Scientist: A phenylalanine on a loop near the target's N-terminus stands out, with binder side chains gathered around it. The target is a bacterial addiction module antidote protein: MDESRFRVFDAAEFLDSEEAIAAYVSDAMQDADPDRLLTALATVARARGMSRLAEATGLGRESLYKALRPGAKPRFDTILRIMKGLDIRLQATVMP

The starting design is a 66-residue minibinder: QLSILEKLYNEAKEIAEKYKDTLDPKELAKKIEEYFKKNKSLSPSQKFLAKRIAKYFLDFLEELKQ

Colleague: That is target F6. Binder helices 1 and 3 also cover the target's F9, F14 and a helical stretch from E19 to D27. All structures and outcomes here are computer predictions, not measurements. Each mutant is compared with the parent, the best design so far.

Scientist: Binder L49, in helix 3, rests against target A23 and Y24. What does L49Y do?

Colleague: The modelled interaction gets weaker. Tyrosine hydrogen-bonds to the backbone of target A20 and Y24, but binder Q46 loses its hydrogen bond to target D27. The ring probably crowds a space suited to leucine.

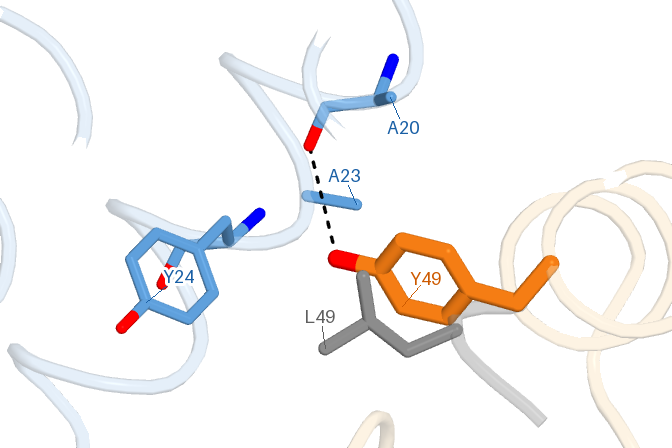
L49Y near target A20, A23 and Y24, with the old side chain gray, the new one orange and target residues blue. Each close-up shows one of several predicted models, with close polar atoms joined by dashes; a bond that most other predictions lack is treated as absent in the text.

Scientist: What about E17P with L64M? Binder E17 touches target F6, and L64 touches target R5.

Colleague: That mutant is a poorer predicted binder. Methionine adds target M1, while proline trades target F6 for E3. Proline may disturb helix 1, though the edits can't be separated.

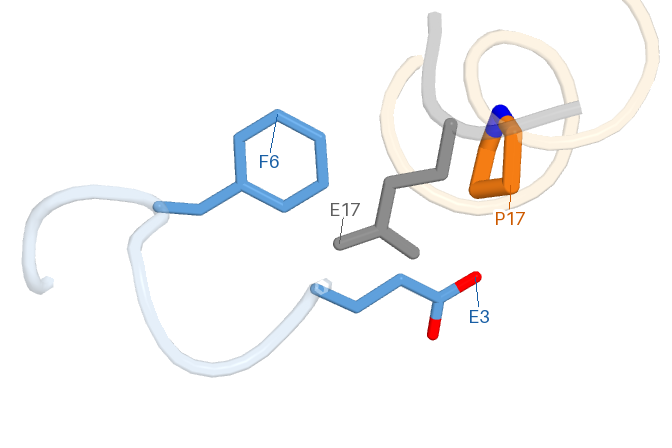
E17P beside target E3 and F6.

Scientist: Binder S3, in a loop, only grazes target F9 and Y24. And S3V?

Colleague: It is expected to reduce affinity. Valine merely brushes target Y24, so the contacts explain little. Serine may be better at capping the start of helix 1.

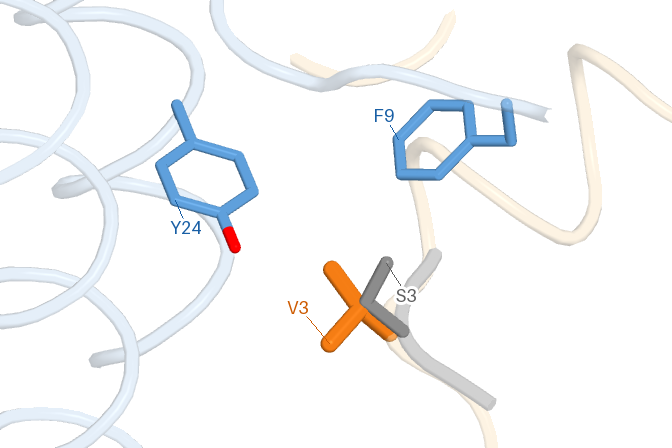
S3V with target F9 and Y24.

Scientist: In helix 3, binder Y56 lies against target E13 and F14. How does Y56V fare?

Colleague: It is predicted to impair binding. Valine keeps only target F14, and presumably covers less surface than the ring.

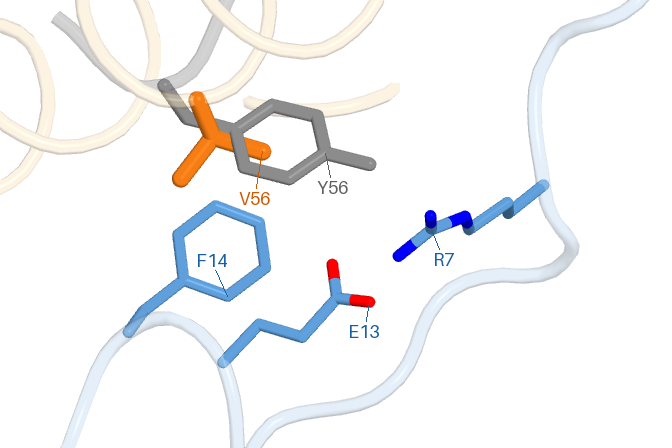
Y56V near target R7, E13 and F14.

Scientist: Back at binder L49, over target A23 and Y24, what happens with L49R?

Colleague: The modelled interaction gets far weaker, and no reliable bound arrangement emerges. Burying a long, charged side chain on that nonpolar patch is probably costly.

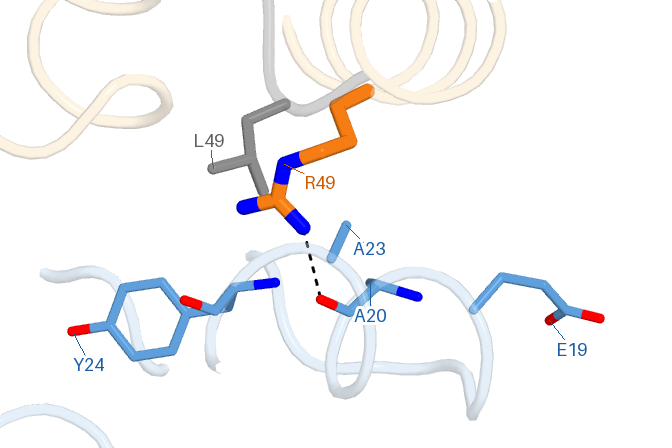
L49R with target E19, A20, A23 and Y24.

Scientist: Binder I53, also in helix 3, contacts target F14. What of I53Y?

Colleague: Affinity is expected to fall. Tyrosine reaches target F9 as well, but binder L5 loses target F14, and binder Y56 loses target E13. The extra bulk seems to displace its neighbours.

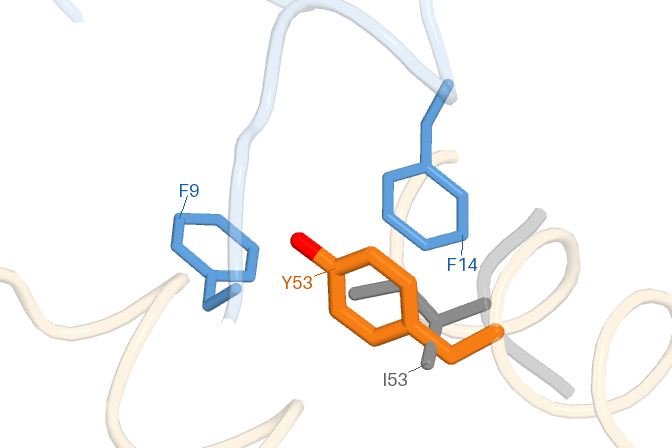
I53Y beside target F9 and F14.

Scientist: Take Y9H with E17Y, both in helix 1. Binder Y9 touches target F9 and F14 and hydrogen-bonds to target R7's backbone, while binder E17 meets target F6.

Colleague: The pair is predicted to impair binding. Histidine keeps both phenylalanines but loses the hydrogen bond, and the new tyrosine touches target E3 and F6. The lost bond is a plausible cause, though untested alone.

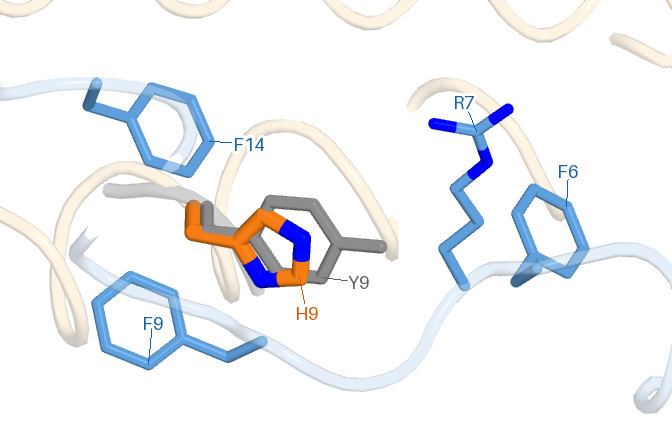
Y9H among target F6, R7, F9 and F14.

Scientist: How about S45L with R52M, in helix 3? Binder S45 touches target A23 and D27. Binder R52 contacts target F14, hydrogen-bonds to target E13's backbone and forms a salt bridge with target D16.

Colleague: This is a poorer predicted binder. Leucine adds target S26 and Q30, while methionine loses the polar links and only skims target F14. Either edit could be responsible.

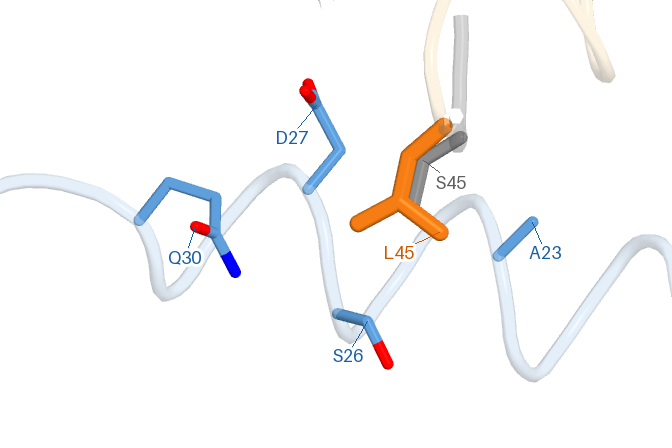
S45L along target A23, S26, D27 and Q30.

Scientist: And R52A alone, removing the arginine that links to target E13, F14 and D16?

Colleague: Predicted binding is about the same, so the parent stays. Alanine retains only target F14, and nearby contacts rearrange. The arginine's polar links appear dispensable, perhaps because water competes for them.

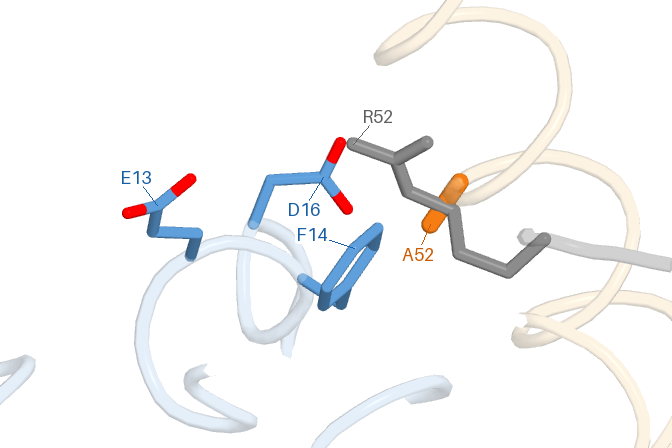
R52A near target E13, F14 and D16.

Scientist: Binder I4, early in helix 1, lies against target Y24 and D27. What does I4E do?

Colleague: The modelled interaction gets weaker. Glutamate loses target Y24 and stays beside target D27, where the like charges probably repel.

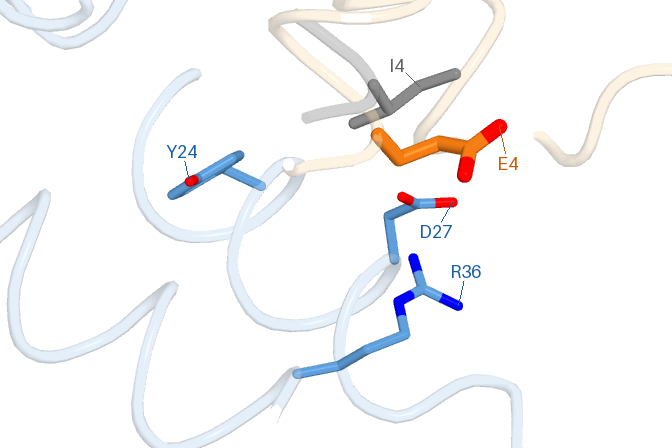
I4E with target Y24, D27 and R36.

Scientist: Binder F48, in helix 3, covers target E19, A20 and A23. What about F48I?

Colleague: It is expected to enhance affinity, and this mutant becomes the parent. Isoleucine keeps target E19 and A23 but drops A20. A smaller side chain may let the helices sit together more comfortably.

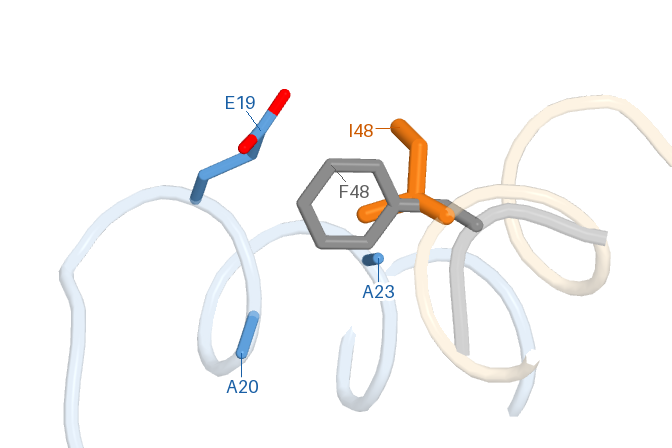
F48I against target E19, A20 and A23.

Scientist: Binder K20, in the loop after helix 1, forms a salt bridge with target E3. And K20V?

Colleague: The modelled interaction gets stronger, so K20V joins F48I in the parent. Valine gives up that bridge and settles against target F6, while binder K13 gains a bridge to target D2. Nonpolar cover for the ring is likely worth more than the old charge pair.

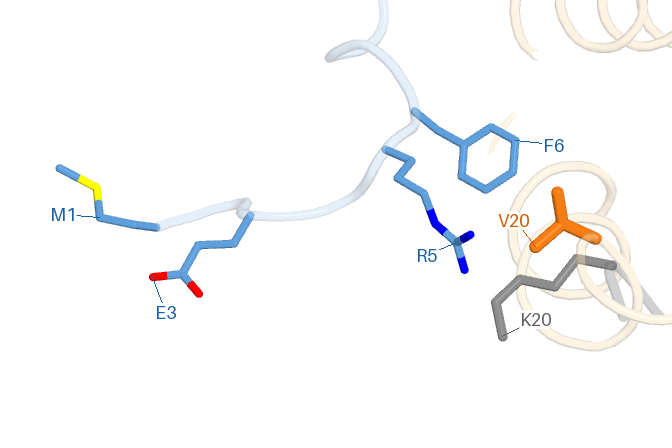
K20V near target M1, E3, R5 and F6.

Scientist: Binder R52 still engages target E13, F14 and D16. How does R52K fare?

Colleague: Expected affinity hardly changes, and arginine stays. Lysine keeps target F14 and the D16 bridge and adds target A20, but loses the backbone hydrogen bond. As alanine suggested, this position seems tolerant.

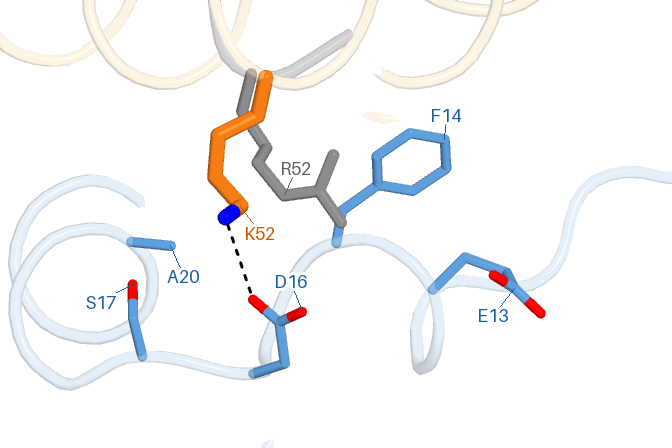
R52K with target E13, F14, D16, S17 and A20.

Scientist: What about Y56N, replacing the binder ring that lies on target E13 and F14?

Colleague: It gives a poorer predicted binder. Like valine, asparagine reaches only target F14. A polar and a nonpolar replacement both fall short, which suggests the ring's size matters.

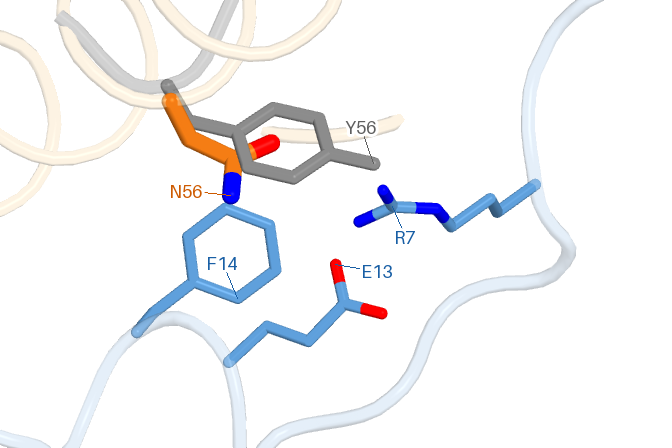
Y56N beside target R7, E13 and F14.

Scientist: Consider D21N with I53S. Binder loop residue D21 forms a salt bridge with target R5, and binder I53 contacts target F14.

Colleague: Together they are expected to reduce affinity. Asparagine loses the bridge, serine scarcely reaches target F14, and binder L5 slips off that ring too. Either the missing charge or the lost nonpolar contact could explain it.

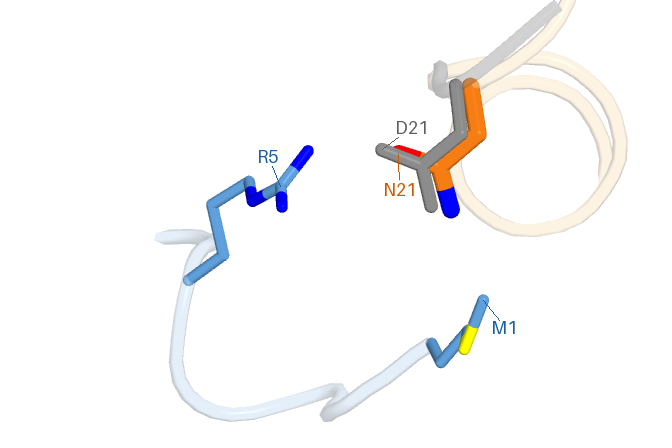
D21N near target M1 and R5.

Scientist: Binder L61, late in helix 3, touches target F6. What does L61F do?

Colleague: The modelled interaction is essentially unchanged, so leucine stays. Phenylalanine also contacts target F6, but binder V20 loses its hold there. One contact may simply substitute for another.

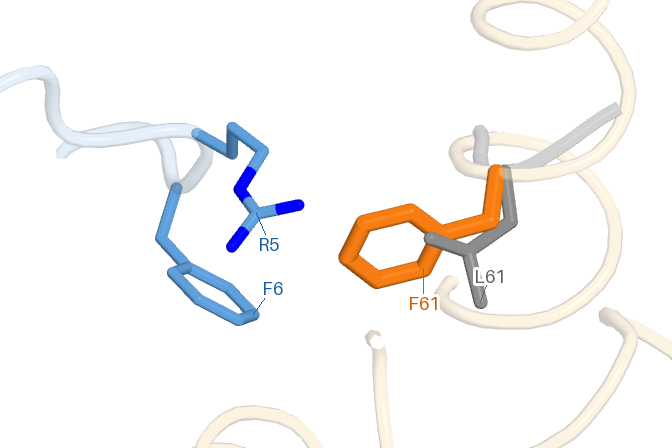
L61F with target R5 and F6.

Scientist: And E6I with E17V? Binder E6 touches target F9, while binder E17 touches target F6 and, in this parent, hydrogen-bonds to target S4.

Colleague: Predicted binding stays level, and neither edit is kept. Isoleucine holds target F9, and valine contacts target M1, E3 and F6 without the hydrogen bond. Gains and losses may cancel.

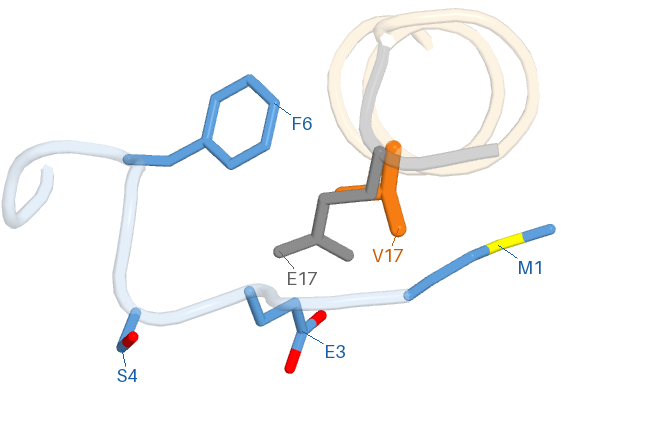
E17V among target M1, E3, S4 and F6.

Scientist: Binder K13, in helix 1, leans on target F6 and pairs with target D2. What of K13Q?

Colleague: Expected affinity is much the same, and lysine remains. Glutamine keeps target F6 without the salt bridge, so that charge pair probably contributes little.

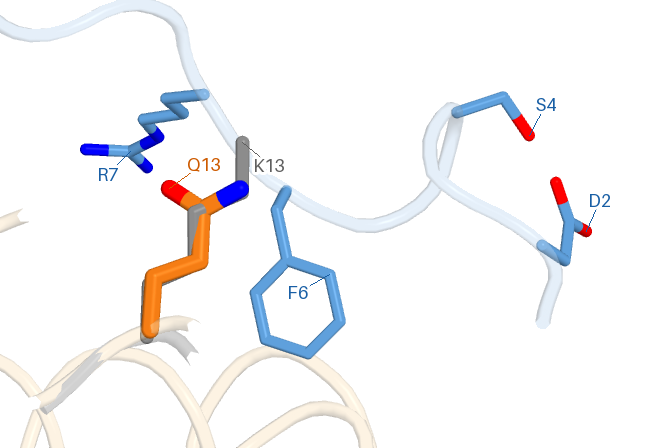
K13Q near target D2, S4, F6 and R7.

Scientist: How about I4S with K65N? Binder I4 now only brushes target Y24 and D27, and binder K65, ending helix 3, has no lasting target contact.

Colleague: The pair is predicted to improve binding, and both edits carry forward. Serine hydrogen-bonds to target D27, while asparagine stays clear of the target. A small donor plausibly suits that carboxylate where glutamate did not, though neither edit is isolated.

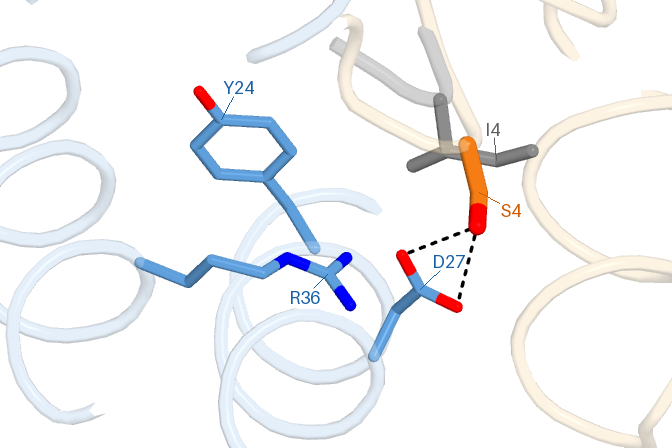
I4S with target Y24, D27 and R36.

Scientist: Which design is best overall?

Colleague: The one carrying I4S, K20V, F48I and K65N. It is a far better predicted binder than the start, with a confidently modelled interface: QLSSLEKLYNEAKEIAEKYVDTLDPKELAKKIEEYFKKNKSLSPSQKILAKRIAKYFLDFLEELNQ

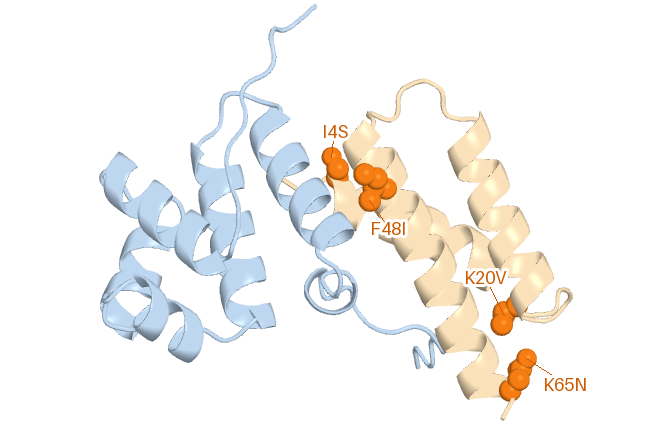
The final complex, with the target pale blue, the binder pale orange and side chains that differ from the start as orange spheres.

Scientist: So what does this target want from a binder?

Colleague: The predictions favor close-fitting cover for its aromatic rings. Target F6 is surrounded by binder K13, A16, E17, F57, F60 and L61, and a small nonpolar side chain at binder 20 helps. Target F9 and F14 meet binder L5 and Y9, with F14 also favoring a medium aliphatic residue at binder 53 and a large ring at 56. On the target helix, the predictions favor binder leucine at 49 and isoleucine over phenylalanine at 48. Target D27 takes hydrogen bonds from binder Q46 and S4, although the serine's benefit appears only in a pair.

The salt bridges from binder 13 and 52 look optional. The predictions disfavor tyrosine at binder 49 or 53, a small residue at 56, valine at 3, an acid at 4 and, most strongly, arginine at 49.